Q: A phenylalanine on one of the target's strands lies against the binder's sheet and helix alike. What are the two proteins?

A: The target is the reverse transcriptase/retrotransposon-derived protein RNase H-like domain-containing protein from Aspidochirotida, possibly just one domain of it. The other is a 69-residue minibinder. All structures and binding effects here are computed estimates that only experiments could confirm.

Q: These are the starting sequences, then.

Target: MPKPTDIAAVQRFVGMVKYLSKFLPSLSDTCEPIRRLTHKDAKWSWGQDQDAAFKEVKRSVSSTPVLKYFDPQSETEGQGDASEKGIGFTLMQQGQPVTFSSRALTTAETRYSQIEKELLALIFGLEQNHQFTYGRKIKLWTDHKPLVSISKKQITTAPKRLQRLLLRLVQYDVDIV

Binder: EPAVKFAFYGVPPSEYASLADALLALLSRLPLDEVREVEIDGKRYFVLVFPSPDGDPDKLNVVVARIPD

Structure prediction before any mutation:
Amino acid sequence: MPKPTDIAAVQRFVGMVKYLSKFLPSLSDTCEPIRRLTHKDAKWSWGQDQDAAFKEVKRSVSSTPVLKYFDPQSETEGQGDASEKGIGFTLMQQGQPVTFSSRALTTAETRYSQIEKELLALIFGLEQNHQFTYGRKIKLWTDHKPLVSISKKQITTAPKRLQRLLLRLVQYDVDIV
Amino acid sequence: EPAVKFAFYGVPPSEYASLADALLALLSRLPLDEVREVEIDGKRYFVLVFPSPDGDPDKLNVVVARIPD
């Protein structure tokens, strides 16, 4: 079971939670069983109350950036980014980020063309956020204009690597702009 | 190469990609389930790395909070 290993680790965690409470007001109450361990007279006792608090704090801080709750009734959008070393994807609603996901490119992927990296970023984002992106229309923003036109052509006319990427896109209802 | 879901606090969206790149480069040096302070380009951050709660072994969460000057 993952957890802080000593009182110094608990103190750092509580310090971060204190800061984040300005963004997530209920977070301080959620963390109370763990914060208890930082009291001068407290005996170290990591039990089920601390496990549950730790799990819930982690869930809360990773799920809800400030002002970014997912709304099934709002238009869902995404934007991919590619760099020399990685790909990223921002899920958005009403112009506000909901999540951001990223991974490093493999050595082979660093040698992909720009259009392949940009498409890979979009596919990565859709797959990482499948619970939000499958079964609904998704608008995908790109600064790479040739990707817009390639996404509208028959898959069989693209180079093989683009074909494989485009095939992963097919399960989603996307409009690339 | 694990996929990372970032949650950013106090970070402008224009900085997400560059900050994520820097943190991905540091990822192997960061412990799971323990908060660290890191400095990137003169700015300080709290960082917490932990496995995805949905059980996907190839997925990590990284919570990043900008520490004000």

The first candidate carries Y9R and D33E. Binder Y9, on strand 1, packs against target L20, F23, L24 and V61 and hydrogen-bonds to the V61 backbone. Loop residue D33 touches target P2 and F54 and forms a salt bridge with K58. What do these mutations do to binding?

A: Predicted binding becomes much weaker. E33 keeps its contacts. R9 finds backbone hydrogen bonds but packs only on target L20, so a charged chain probably fills this hydrophobic patch poorly. The starting sequence remains the working design.

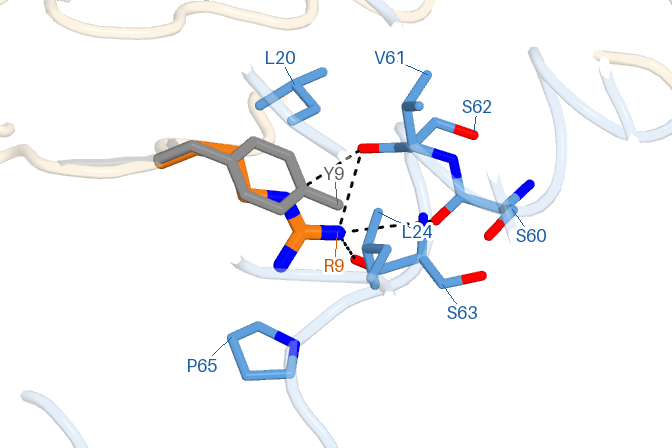
Y9R near target L20, L24 and V61, with the old binder overlaid, the old side chain gray, the new orange and target residues blue. Dashes in these pictures mark polar contacts in a single prediction; the text counts only contacts that most of the models share.

Q: Binder F46, on strand 3, touches target M16 and Y19, while V63, on strand 4, touches target M16, V61 and S62. Does F46Y with V63T gain or lose affinity?

A: It loses a great deal in the prediction. T63 hydrogen-bonds to the target's V61 backbone, but Y46 leaves target Y19, and the binder shifts, pulling its F6 and F8 off target F100. Added hydroxyls may suit this greasy surface badly.

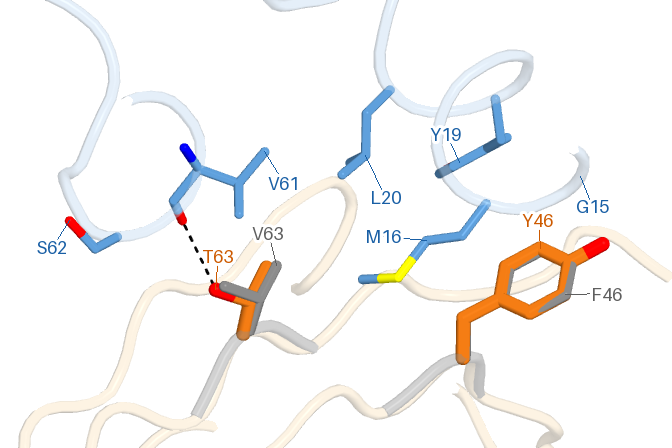
V63T and F46Y near target M16, Y19 and V61, with the old binder overlaid.

Q: Binder K5, on strand 1, hydrogen-bonds to the backbone of target S62, and F50, on strand 3, lies against target K58 and S62. Do K5P and F50E weaken or strengthen the grip?

A: They are predicted to weaken it sharply, and the binder cannot be placed reliably. Proline lacks a backbone NH and may disrupt the strand, while glutamate removes a broad packing surface.

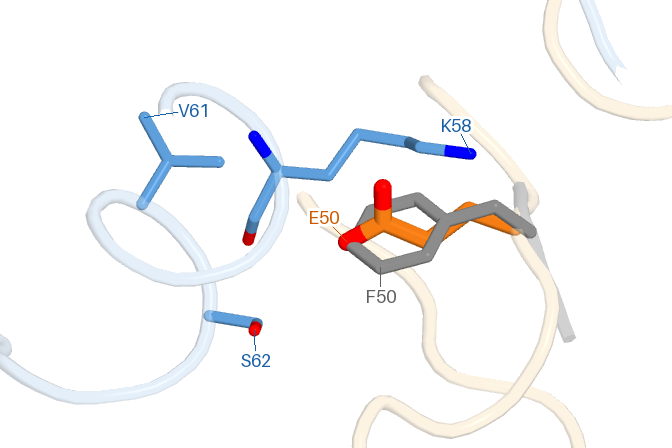
F50E near target K58, V61 and S62, superimposed on the earlier complex.

Q: Binder R36, on strand 2, sits near the like charge of target R12, and N61, on strand 4, touches target S62. Is binding better after R36V and N61D?

A: No, it is computed to be about the same. V36 makes no lasting contact and D61 hydrogen-bonds to target S62, but the binder loses hydrogen bonds to target S83 and T5. These effects may cancel, and neither mutation is kept.

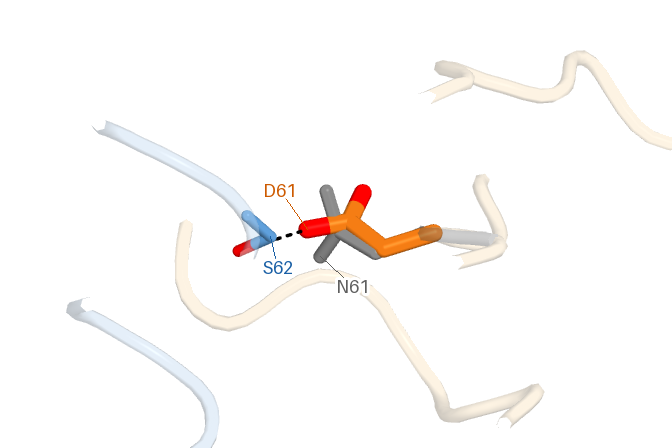
N61D beside target S62.

Q: Binder L24, on the helix, packs against target R103. Loop residue E34 hydrogen-bonds to target T5 and pairs with R12. What follows from L24R and E34D?

A: Predicted binding becomes stronger, and both mutations enter the working design. R24 still packs on target R103 and adds a hydrogen bond to S102, while D34 keeps only the salt bridge. Arginine's long stem and polar tip plausibly suit this spot, though either mutation could be responsible.

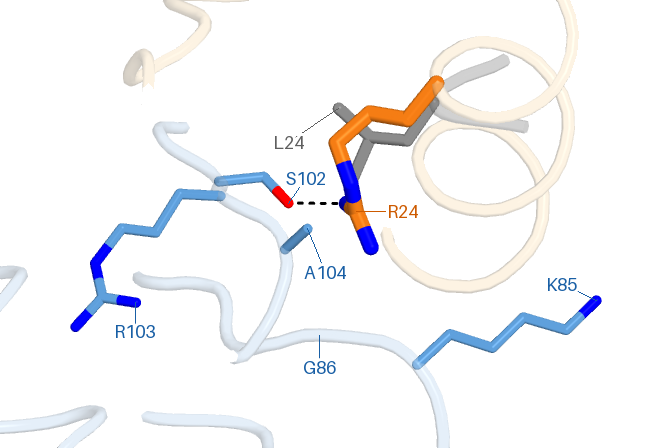
L24R near target S102, R103 and A104.

Q: Take D33N with F50E, where both original residues contact target K58. Is affinity gained or lost?

A: Much of the predicted affinity is lost. The binder docks differently, with the N33 backbone bonding to target K160 and E50 pairing with target R164. Giving up both a charge and a ring beside K58 may undermine the original arrangement.

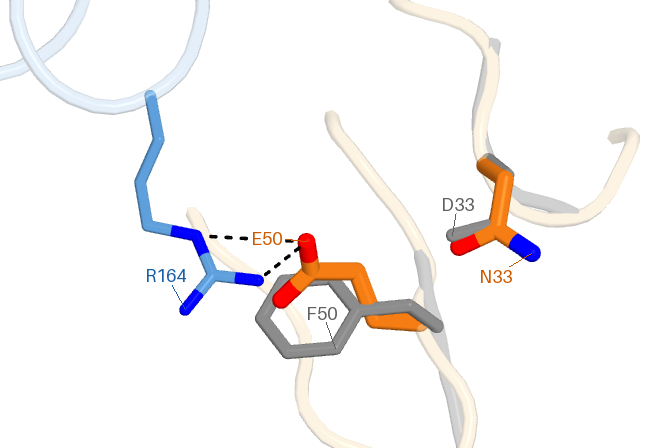
D33N and F50E with target R164, the old binder overlaid.

Q: Binder A17, on the helix, only grazes target D81 and F100, and D33 has its bridge to target K58. How do A17D and D33Q affect the grip?

A: They loosen it greatly in the model, leaving no dependable placement. Glutamine cannot form a salt bridge, and D17 might repel target D81.

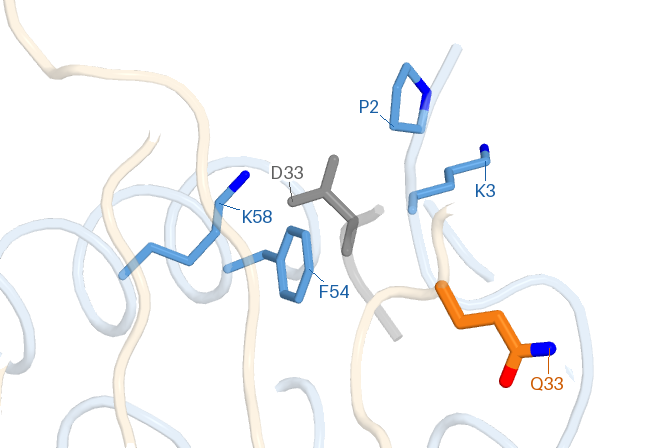
D33Q near target P2, F54 and K58, superimposed on the earlier complex.

Q: Binder V35, in the same loop as D33, packs on target R12, F13 and M16, and its backbone bonds to R12. Is binding better after D33F and V35I?

A: No, it is predicted to be far worse. F33 merely brushes target M1, K58 and S62, and I35 retains only M16. The loop seems unable to seat the bulkier pair.

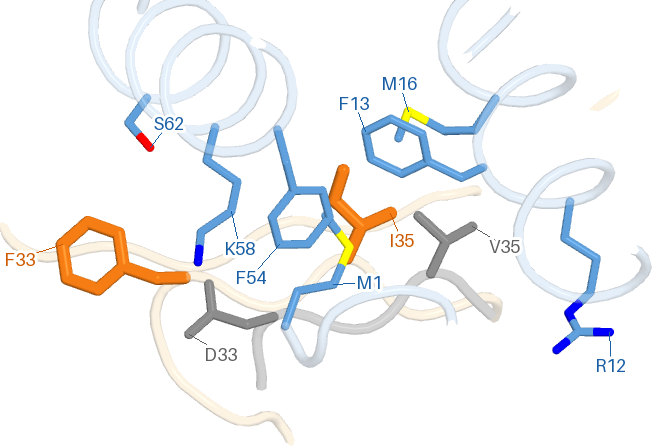
D33F and V35I near target R12, F13, M16 and K58.

Q: Binder E1 touches target T106. F6, on strand 1, packs on target F100 and S102 and pairs its backbone with F100. What is the consequence of E1K and F6Q?

A: Predicted binding hardly changes. Neither new residue holds a contact, but the binder shifts, and its S14 hydrogen-bonds to target D81, perhaps compensating. The working design stays as it is.

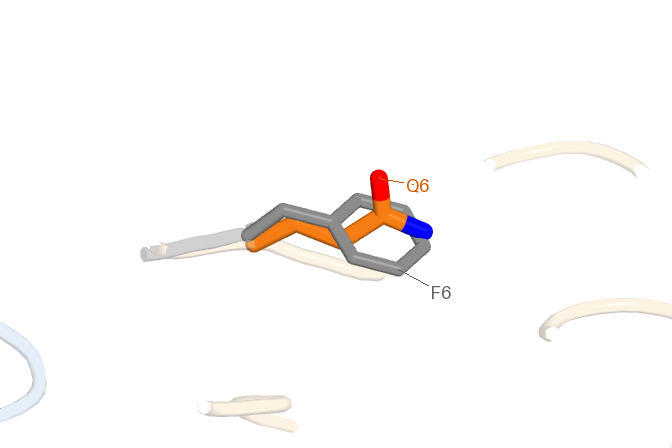
F6Q with the old binder overlaid and no target residue near enough to draw.

Q: In the working design, K5 only skims target S62, S63, T99 and F100, and A17 skims target D81 and F100. Does K5Q with A17V gain or lose affinity?

A: It gains predicted affinity, and both mutations are carried forward. Q5 hydrogen-bonds to target S101, and V17 packs against target D81 and F100. Each seems to turn a glancing contact into a fitted one, though their shares are unknown.

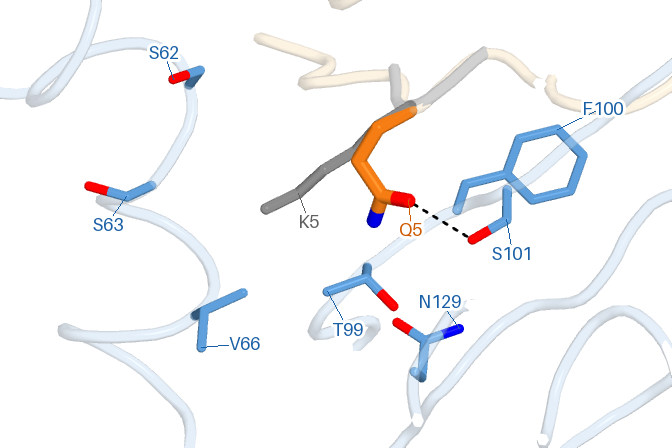
K5Q near target T99, F100 and S101.

Q: With Q5 bonded to target S101, and R24 engaging target S102 and R103, do Q5K and R24Q weaken or strengthen the grip?

A: They weaken the modelled grip severely. K5 rests on target T99 without the S101 bond, and binder P13 and Y16 leave target P97. Q24 keeps arginine's contacts, so suspicion falls on position 5, although the lost charge at 24 could matter too.

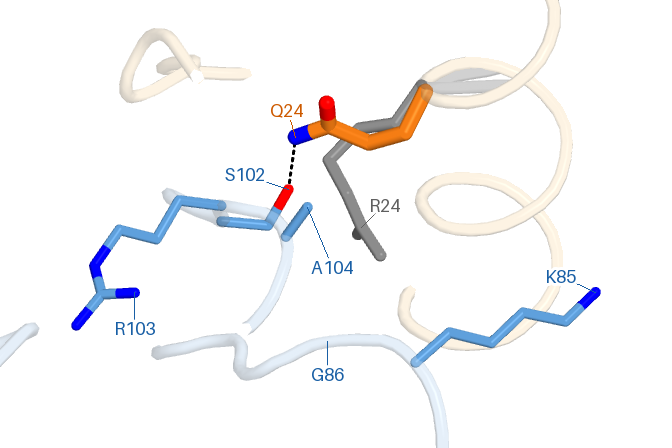
R24Q near target S102, R103 and A104.

Q: Binder F6 lies on target F100 and S102, and F46 on target M16 and Y19. Is binding better after F6L and F46M?

A: No, the prediction is worse. L6 keeps its hold on F100 but loses S102, while M46 keeps its partners. Flexible methionine may pack less snugly than a ring; F6 is harder to blame, since the F6Q candidate held level.

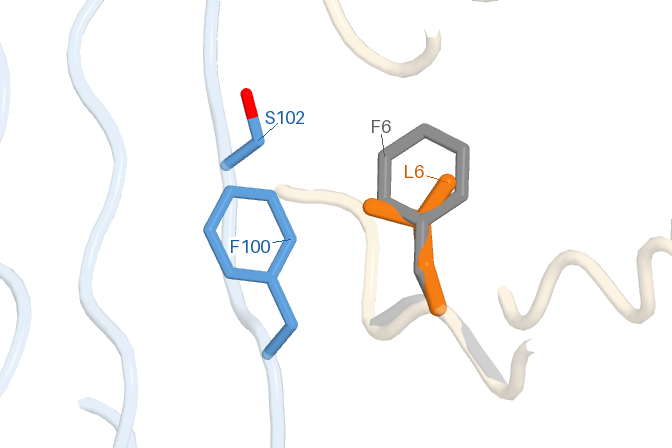
F6L beside target F100 and S102.

Q: On strand 4, binder A65 packs against target Y19, and the R66 backbone hydrogen-bonds to it. What do A65E and R66V do?

A: Binding is expected to become much weaker. E65 reaches target K22 and F23, but V66 loses contact and the binder shifts, costing Y9 part of its hold. The new salt bridge apparently cannot replace the close fit against Y19.

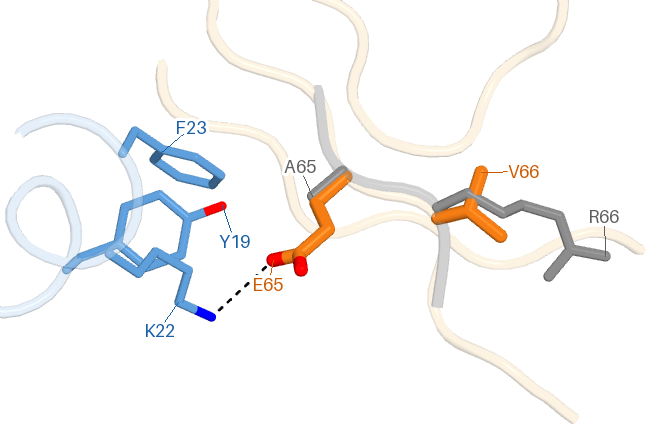
A65E and R66V near target Y19, K22 and F23, with the old binder overlaid.

Q: On the helix, V17 touches target D81 and F100, and R24 target S102 and R103. Is affinity gained or lost with V17N and R24T?

A: The computed loss is large. N17 touches only D81, T24 holds nothing, and binder Q5 loses its bond to target S101. Asparagine is probably too polar for the F100 ring, and threonine too short to reach.

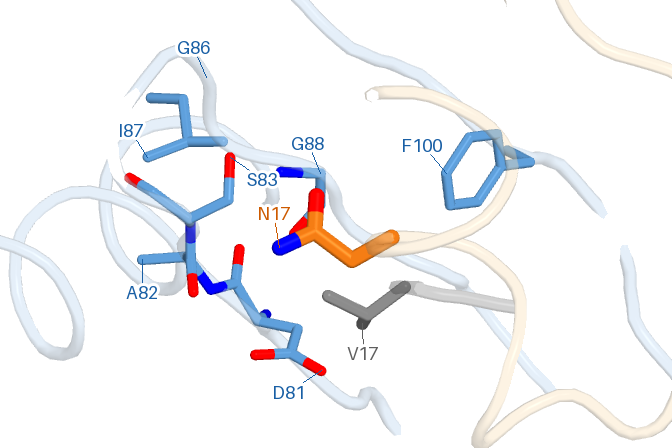
V17N near target D81 and F100.

Q: Binder L48, on strand 3, packs on target M16, and D33 meets target P2, F54 and K58. Do D33V and L48V tighten or loosen the grip?

A: They loosen it greatly in the prediction. V48 still touches M16, but V33 disengages and binder Y9 loses several contacts. The missing salt bridge is a plausible cause, though a shorter side chain at 48 may contribute.

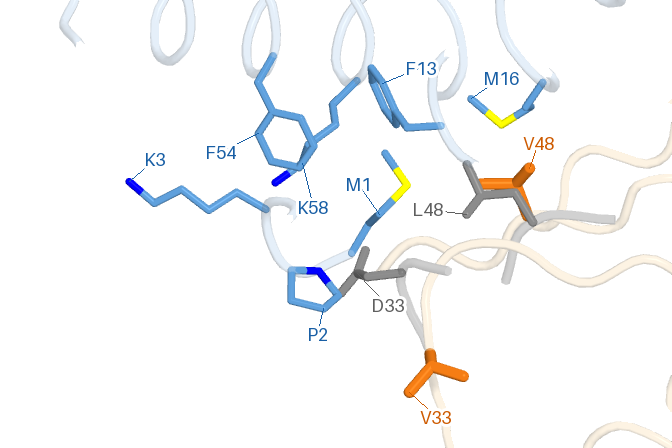
D33V and L48V near target M16, F54 and K58.

Q: Binder Y9 fills its hydrophobic patch and bonds to the target's V61 backbone, while Y16, on the helix, covers target P97 and F100. Is binding better after Y9F and Y16I?

A: No, it is modelled as far worse. F9 keeps target L20, F23 and L24 but loses V61 and P65, and I16 loses P97. The hydroxyl at 9 may position the ring, and isoleucine offers less surface than tyrosine.

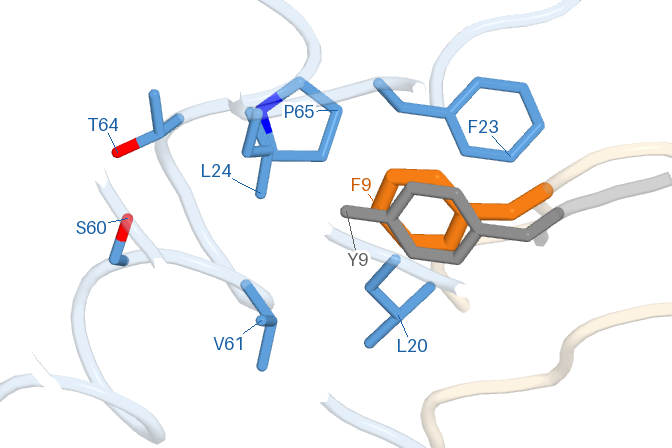
Y9F near target L20, F23, L24 and V61.

Q: Binder F50 packs on target K58 and S62, and R66 bonds to target Y19 through its backbone. What effect do F50L and R66M have?

A: Essentially none on predicted binding. L50 still packs on K58, and M66 keeps the backbone bond, which needs no arginine. Neither mutation is adopted.

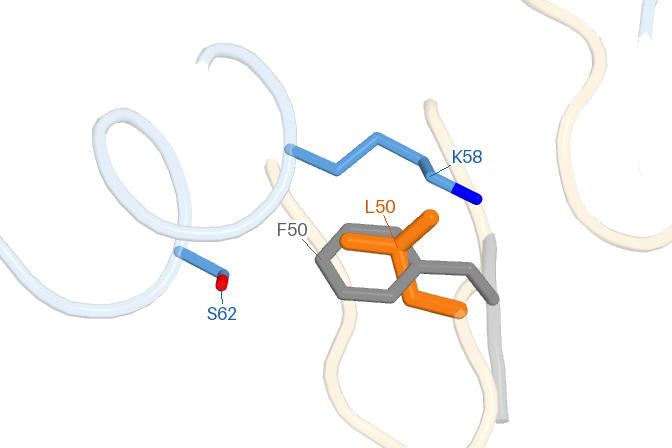
F50L beside target K58 and S62.

Q: Which design comes out best overall?

A: The one carrying K5Q, A17V, L24R and E34D, predicted to bind far better than the start, with a confidently modelled interface.

Its sequence: EPAVQFAFYGVPPSEYVSLADALRALLSRLPLDDVREVEIDGKRYFVLVFPSPDGDPDKLNVVVARIPD

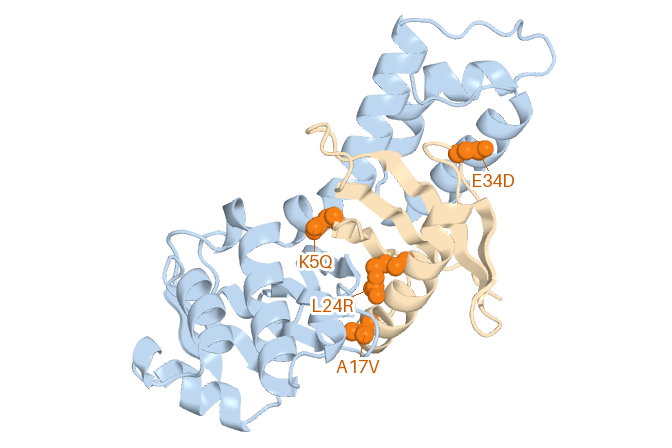
The final complex, with the target pale blue, the binder pale orange and the side chains changed from the start as orange spheres.

Q: What does this target want from a binder?

A: Mutations came in pairs, so single-position lessons are inferences. The predictions favor tyrosine at binder position 9, with its ring against target L20, F23 and L24 and a hydrogen bond to the V61 backbone. Around target M16 and Y19, they favor hydrophobic V35, F46, L48 and a small A65, with nonpolar V63 alongside.

On the other side, binder strand 1 pairs with target F100 and S102, while Y16 and V17 cover the F100 ring. Glutamine at 5 and arginine at 24 add hydrogen bonds. The loop does best with aspartates at 33 and 34, facing target K58 and R12; every candidate that replaced D33 fared far worse.

Positions 1, 6, 36, 61 and 66 appear more forgiving, as does leucine at 50. The predictions argue against proline in strand 1, polar side chains at 17, 46 or 63, glutamate at 50 or 65, and trading close packing for a new polar contact.